# A minibinder against a bacterial methyltransferase type 11 domain-containing protein

The binder covers an exposed helix of this bacterial protein and the loops around it, a surface that mixes leucines and methionines with charged side chains. Structures and effects on binding alike are predicted by computation rather than measured.

Target sequence: MKLHIGGKQPHPDWKILDIEARPEVDFVGNAANLEQFADDSIEMIYASHVLEHFYYNVNSELLCTLREWRRVLVPGGQLLISVPDLRTLCWLYLNPNLLPMERLHIMRMMFGGQLNEHDVHKVGLDVDILALYLGDAGFQAYEQVIEFNMFQDASSLRLMDTLISLNVIAIK

Starting binder: NSLEELLKLLKEIYKKDPNNELALIDIAFVISMAEGIESGGLSKEEREKRLEKFKKYIIQVYKIEHPDYLPDIN

Folding the sequences together gives this model.
């Protein structure tokens, strides 16, 4: 089984987990708690723009979530993660040639859309910081990629022709 | 005309999601750039280039968030 956490786009090879019940959702639940899945039972997890919504300190929520995702993955299973790339966003934000409109969209990507109280980013990640969390969670290897080529989502967004998502494949 | 297309898109987004204050701010900024009031010192040609890139970004965002608001996709 392949699990798409926070997915909105159905795919014949993927099951969707989301906190909101919708017609396309196969499993309703919190992404931080996958107790309905057995250890070593999932071949791949895809999570695009989900991880940045967890507290990096409160109850170790970010680390515990990554440990839960690792727990349900088969040995050698893959975790495909996309998050806002804080380092790239900071570099773009400081560019004196950016217009205020462009900077506001960078800010939205850093802090979330905030259309409701849950639409808030609680951590900013770059590849080095994400790798530390993946290592602490017990993933054996990771690779940064440009794109996944599977779903139309924020993982492929480009602002001023610059990819603004950090895309990583981690191996259990 | 990239400017007119962008304004039309942003206004449709705002009509369908009036709580999206970023869409409203973007409308005000695009009008200001069209009138030459808030241009960041850019030439007319550079403003058009930036507006075209911004239109591409907004279409991509709405394909993700609200695909039903983009009639050319259906």

At the start, the binder's helix 2 meets target L99 and M101, while helix 3 runs past target H105 to the loop carrying L157. Each candidate is made from, and compared with, the best design so far, called the reference. Its changes carry forward only if it becomes the new reference.

## Helix 3 and the surrounding scaffold

Q60D, in helix 3, leaves predicted binding unchanged. The glutamine rests against target L157, which the shorter aspartate only grazes, so this contact seems to contribute little.

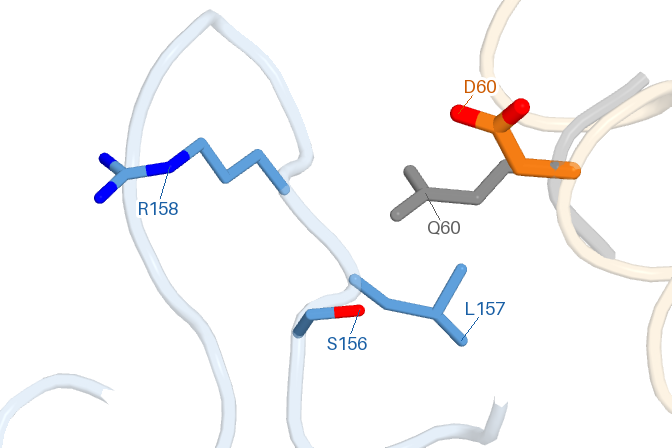
Q60D beside target S156, L157 and R158, with the old side chain gray, the new one orange and target residues blue. Throughout, dashed lines are the polar contacts of just the one model drawn; the text goes by what most predictions agree on, which may be fewer bonds.

Pairing D26N in a loop with R50F in helix 3 is predicted to be deleterious. In the reference, D26 hydrogen-bonds to target H105. Binder R50 forms a salt bridge with target E102, hydrogen-bonds to the N97 backbone and lies against L99 and M160. Phenylalanine can make neither polar link, but the candidate cannot be placed reliably and neither change is isolated.

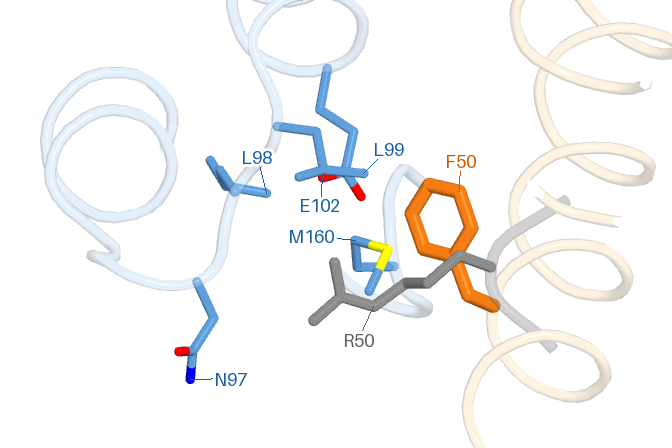
R50F with target N97, L99, E102 and M160.

R50V alone is expected to reduce affinity. Its pose is uncertain, but a short, uncharged valine cannot reproduce the arginine's bonds to target E102 and N97, which is the likely cost.

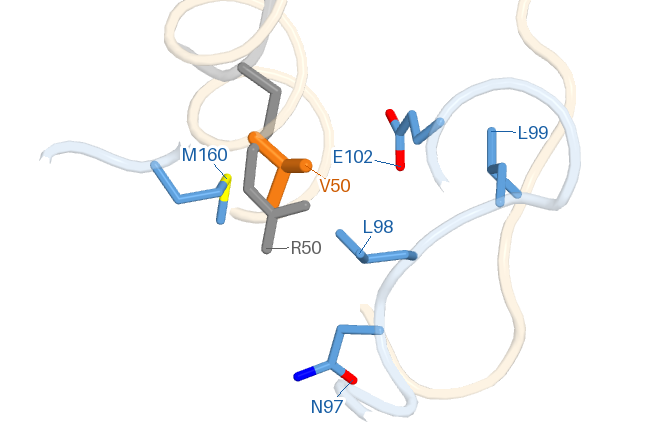
R50V near target N97, L99, E102 and M160.

L9K, in helix 1, is predicted to be neutral. The leucine has no consistent target contact to lose, though the lysine's position relative to the target is unresolved.

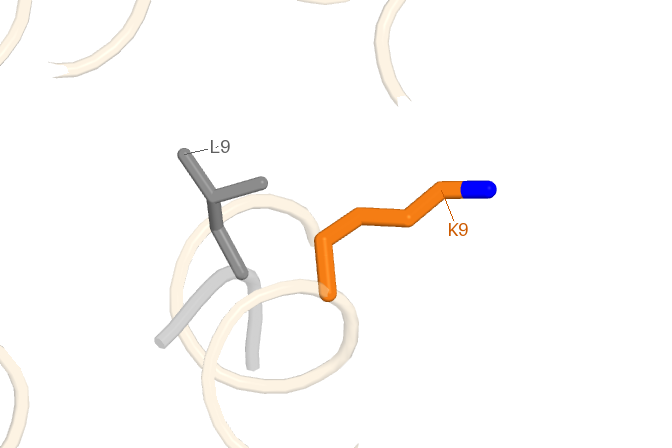
L9K, with no target residue close enough to draw.

With R50I and K63G, both in helix 3, predicted binding is reduced. No dependable pose emerges. K63 has no stable partner on the target, so losing the arginine's polar bonds is the simpler explanation, although glycine may also loosen the helix.

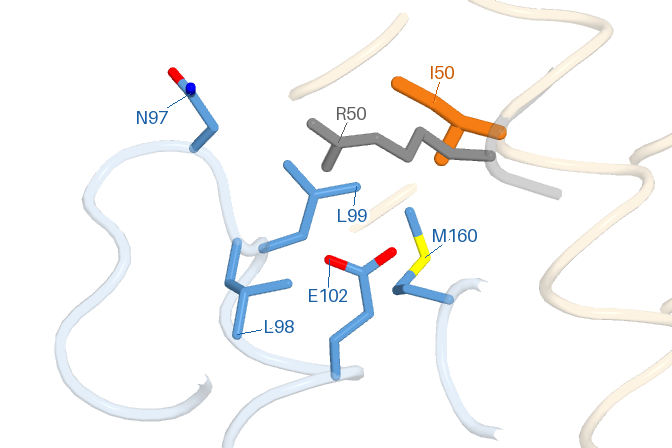
R50I overlaid on the reference pose, with target N97, L99 and E102.

The helix 3 pair R50Y and Q60Y is expected to hurt. Where the rings settle is unclear, and their effects cannot be separated. The result fits the idea that bulk at binder position 50 cannot replace a positive charge facing target E102.

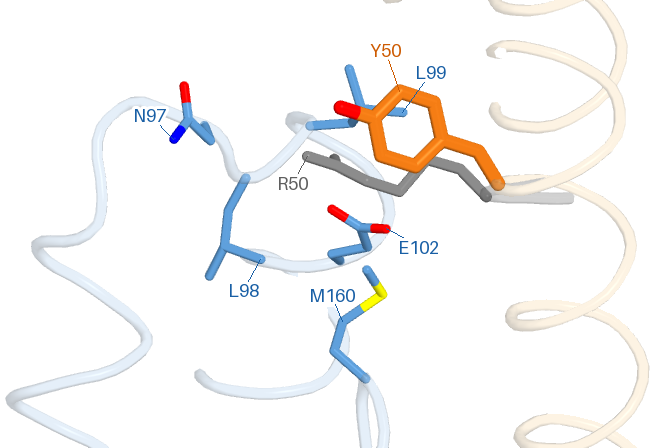
R50Y laid onto the reference pose, near target N97, E102 and M160.

## The rim of the interface

S39Y, in helix 2, is predicted to be harmless. Tyrosine leans on target L99, which serine only brushes, yet the added contact brings no evident advantage.

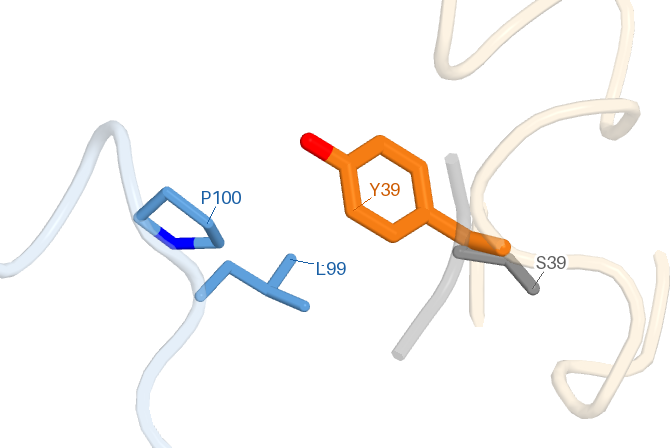
S39Y beside target L99 and P100.

The loop change L42M leaves predicted binding unchanged. Both side chains sit against target L99, suggesting that either hydrophobic residue serves.

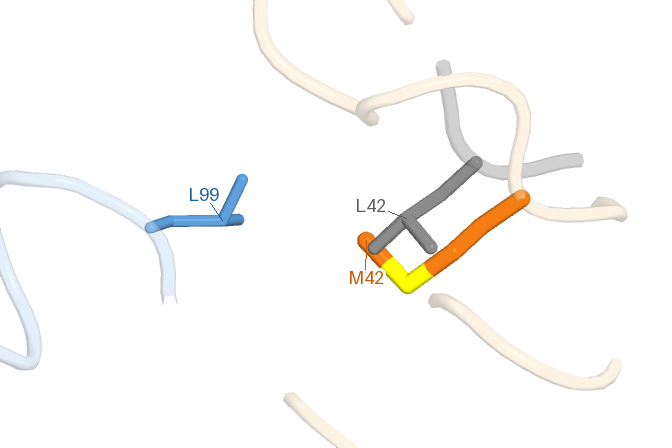
L42M next to target L99.

Together, the loop changes L22T and G40E are predicted to be neutral. In the reference, L22 lies against target R108 and G40 skims target L99. The new arrangement is too uncertain for contacts to explain the tolerance.

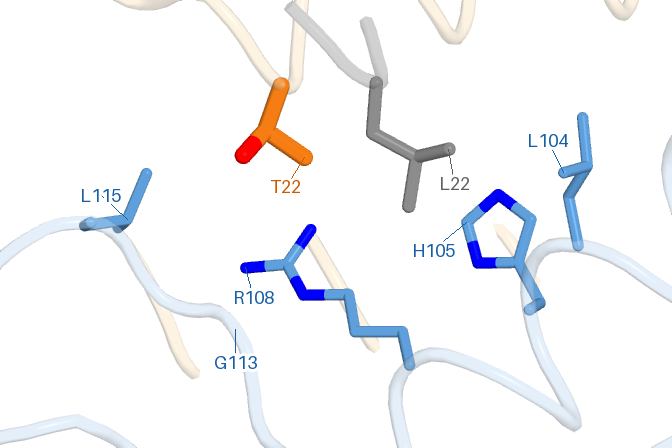
L22T overlaid on the reference pose, with target L104, H105, R108 and L115.

Reversing a helix 3 charge with K53E is expected to make no difference. The salt bridge to target D161 disappears, and glutamate hardly reaches M160. Elsewhere, binder L22 and I25 gain contacts with target L104 and M101, respectively. Either these compensate or the bridge is worth little.

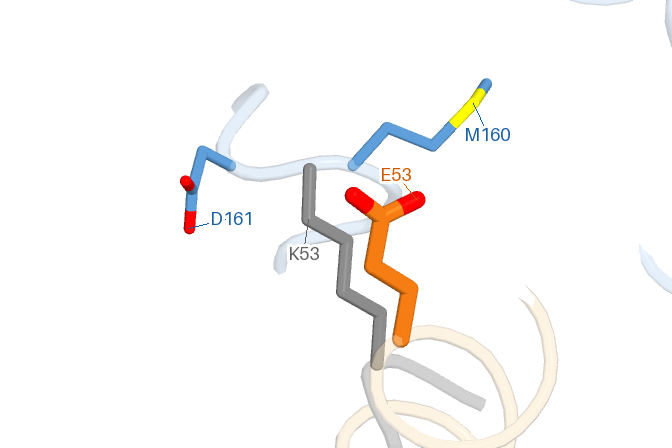
K53E with target M160 and D161.

## Helix 2 and the target helix

M33L in helix 2, with G40S in the following loop, is predicted to be beneficial, and this candidate becomes the reference. The pose shifts. Where M33 lay on target L99, L33 sits against target M101, E102 and H105, while binder S40 and I37 take up L99. Binder F29 gains target H105 and R108.

In exchange, binder D26 loses its hydrogen bond to target H105, and binder L22 and F54 leave target R108 and M101, respectively. Helix 2 appears to seat better along the target helix, though neither change can be credited alone.

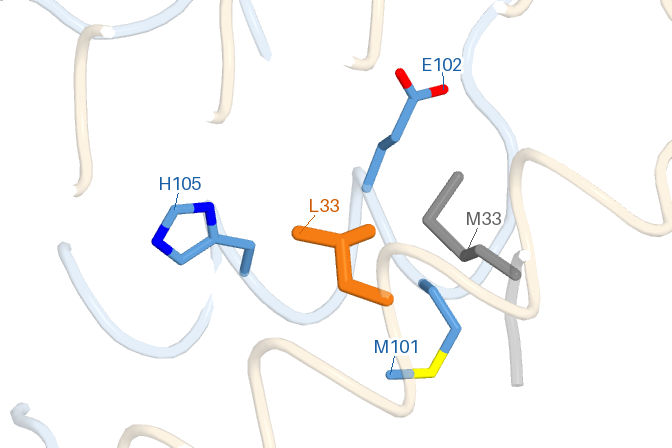
M33L with target M101, E102 and H105, the old binder laid onto the new pose.

Combining G36I in helix 2 with R50A greatly reduces predicted binding. The candidate has no trustworthy pose. Alanine cannot keep the bonds that R50 still makes to target N97 and E102, and isoleucine may crowd the spot where glycine just reaches target L99.

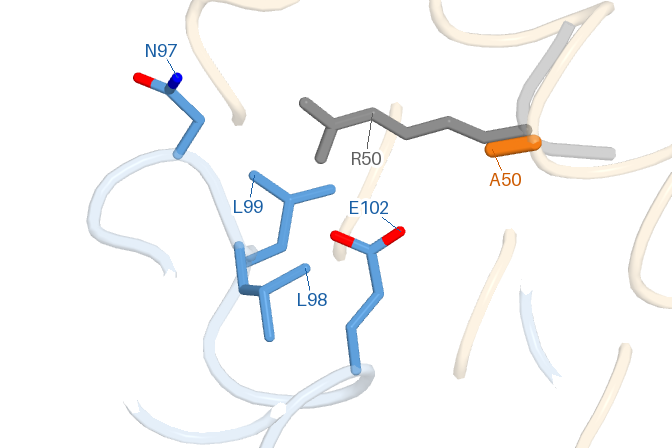
R50A superimposed on the reference pose, beside target N97, L99 and E102.

## Helix 3 and the target's L157 loop

K53L is expected to enhance affinity and joins the reference. Lysine lies against target M160 and D161 and forms a salt bridge with the latter, whereas leucine only grazes both. The contacts do not explain the gain. Leucine may favor the helix or suit the nearby methionine better than lysine or glutamate does.

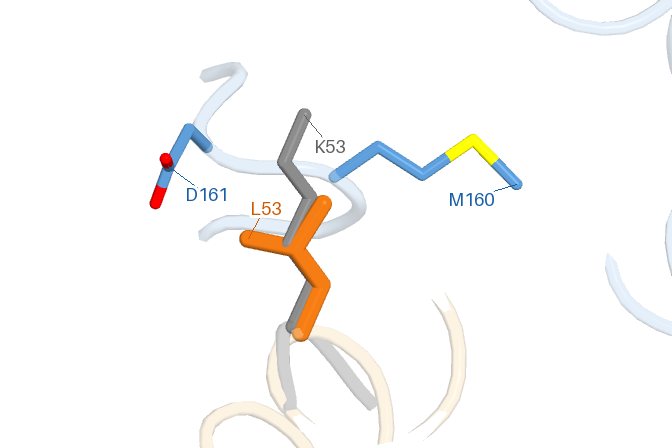
K53L near target M160 and D161.

K16Q in helix 1, with Y57E in helix 3, is predicted to be harmful. Position 16 has no lasting target contact in either form. Y57 spans target H105, M109 and L159, of which glutamate keeps only L159, adding a hydrogen bond to the M160 backbone. Binder V61 also loses target L157. The lost packing probably outweighs both the new bond and added contact between binder R50 and target E102.

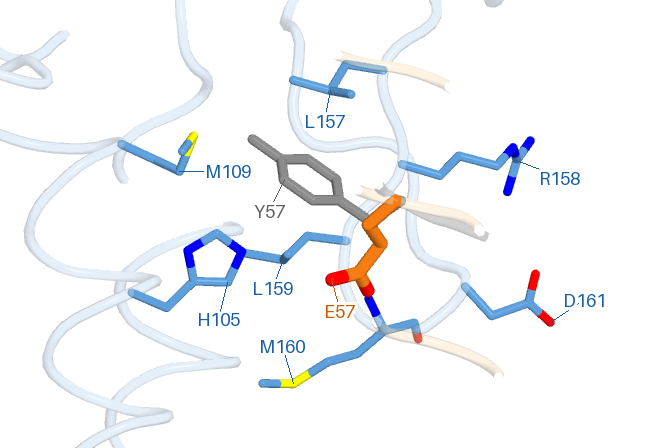
Y57E among target H105, M109, L157, L159 and M160.

## The central helices and the loop facing target L115

Predicted binding is improved by G36A in helix 2 with R47K in helix 3, and both carry forward. Alanine's methyl group rests on target M101, while neither residue at position 47 steadily engages the target. Binder L33 and R50 regain packing against target E102, and binder D26 replaces I25 against target L115. Alanine plausibly fills a small gap and steadies the helix, but its effect is not isolated.

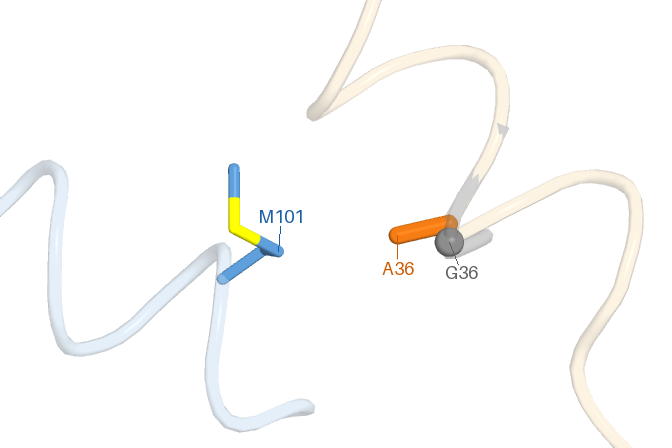
G36A beside target M101.

N19K is predicted to be neutral. Neither side chain at this loop position keeps contact with the target, so the added charge presumably faces solvent.

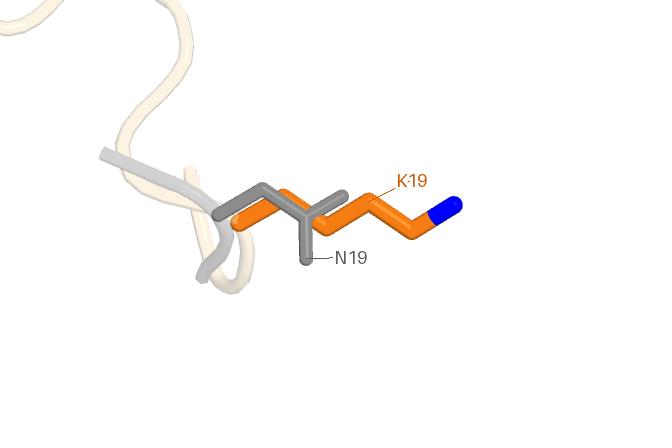
N19K, with no target residue within drawing distance.

A36G together with Y57I is expected to hurt severely. The reversion removes the methyl group on target M101, and isoleucine replaces a ring covering target H105, M109, L157 and L159. Both losses may matter, but the candidate's placement is too doubtful to show what survives.

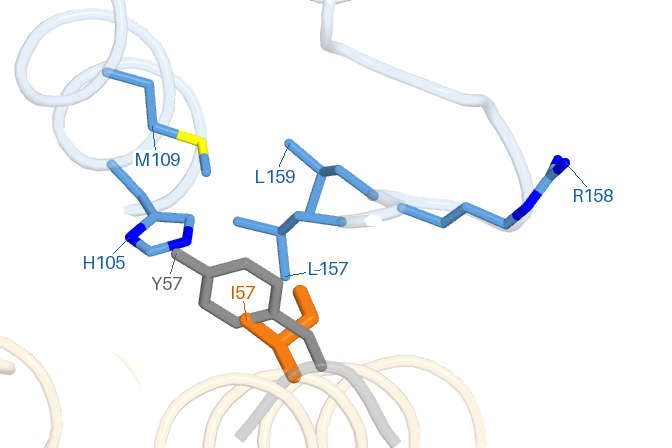
Y57I overlaid on the reference pose, with target H105, M109, L157 and L159.

The loop change A23S is predicted to be helpful and is kept. Alanine brushes target L115, whereas serine has no consistent contact and binder L24 settles against L115 instead. The benefit may be indirect, through a small rearrangement of the loop.

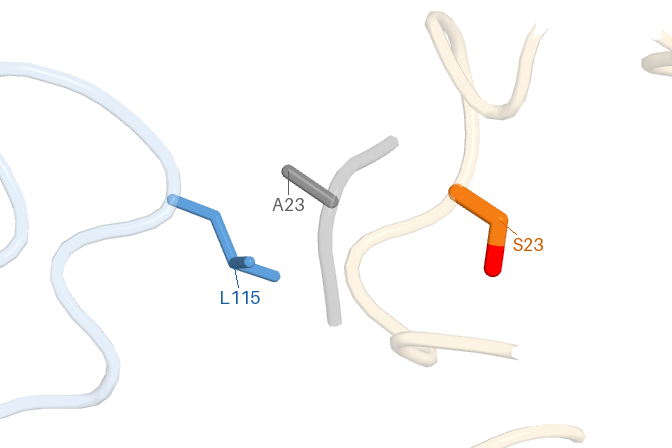
A23S near target L115.

## The whole interface

The best design carries A23S, M33L, G36A, G40S, R47K and K53L. Its interface is modelled with confidence, and predicted binding is greatly improved over the start.

Final binder: NSLEELLKLLKEIYKKDPNNELSLIDIAFVISLAEAIESSGLSKEEKEKRLELFKKYIIQVYKIEHPDYLPDIN

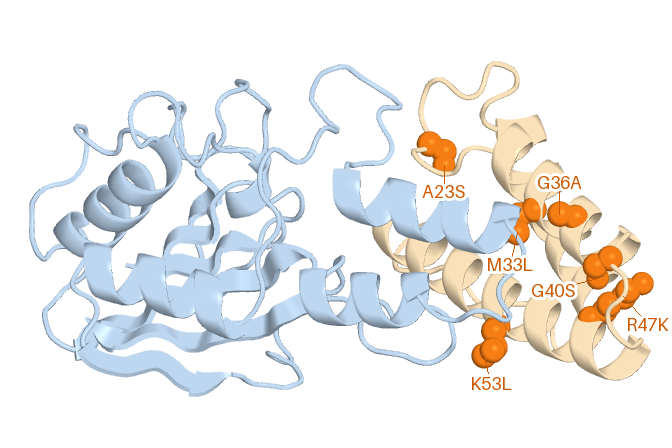
The final complex, with the target pale blue, the binder pale orange and side chains that differ from the start as orange spheres.

The predictions favor a hydrophobic face along the target helix. Binder F29 and L33 cover target M101 and H105, with a small alanine at position 36 on the former and F54 on the latter. Binder I37, S40 and L42 gather around target L99, and methionine also serves at 42. A broad aromatic residue at binder position 57 links the target helix to L157 and L159, while binder V61 and I64 extend the cover over target L157.

Among charged contacts, the predictions favor arginine at binder position 50, bonded to target E102 and the N97 backbone. In the final model, binder D26 also pairs with target R108, next to binder L24 on target L115. The bridge to target D161 appears dispensable, and leucine is preferred at binder position 53.

The changes to avoid are replacements of binder R50 and, on the evidence of paired changes only, loss of the Y57 ring or a bulky residue at position 36.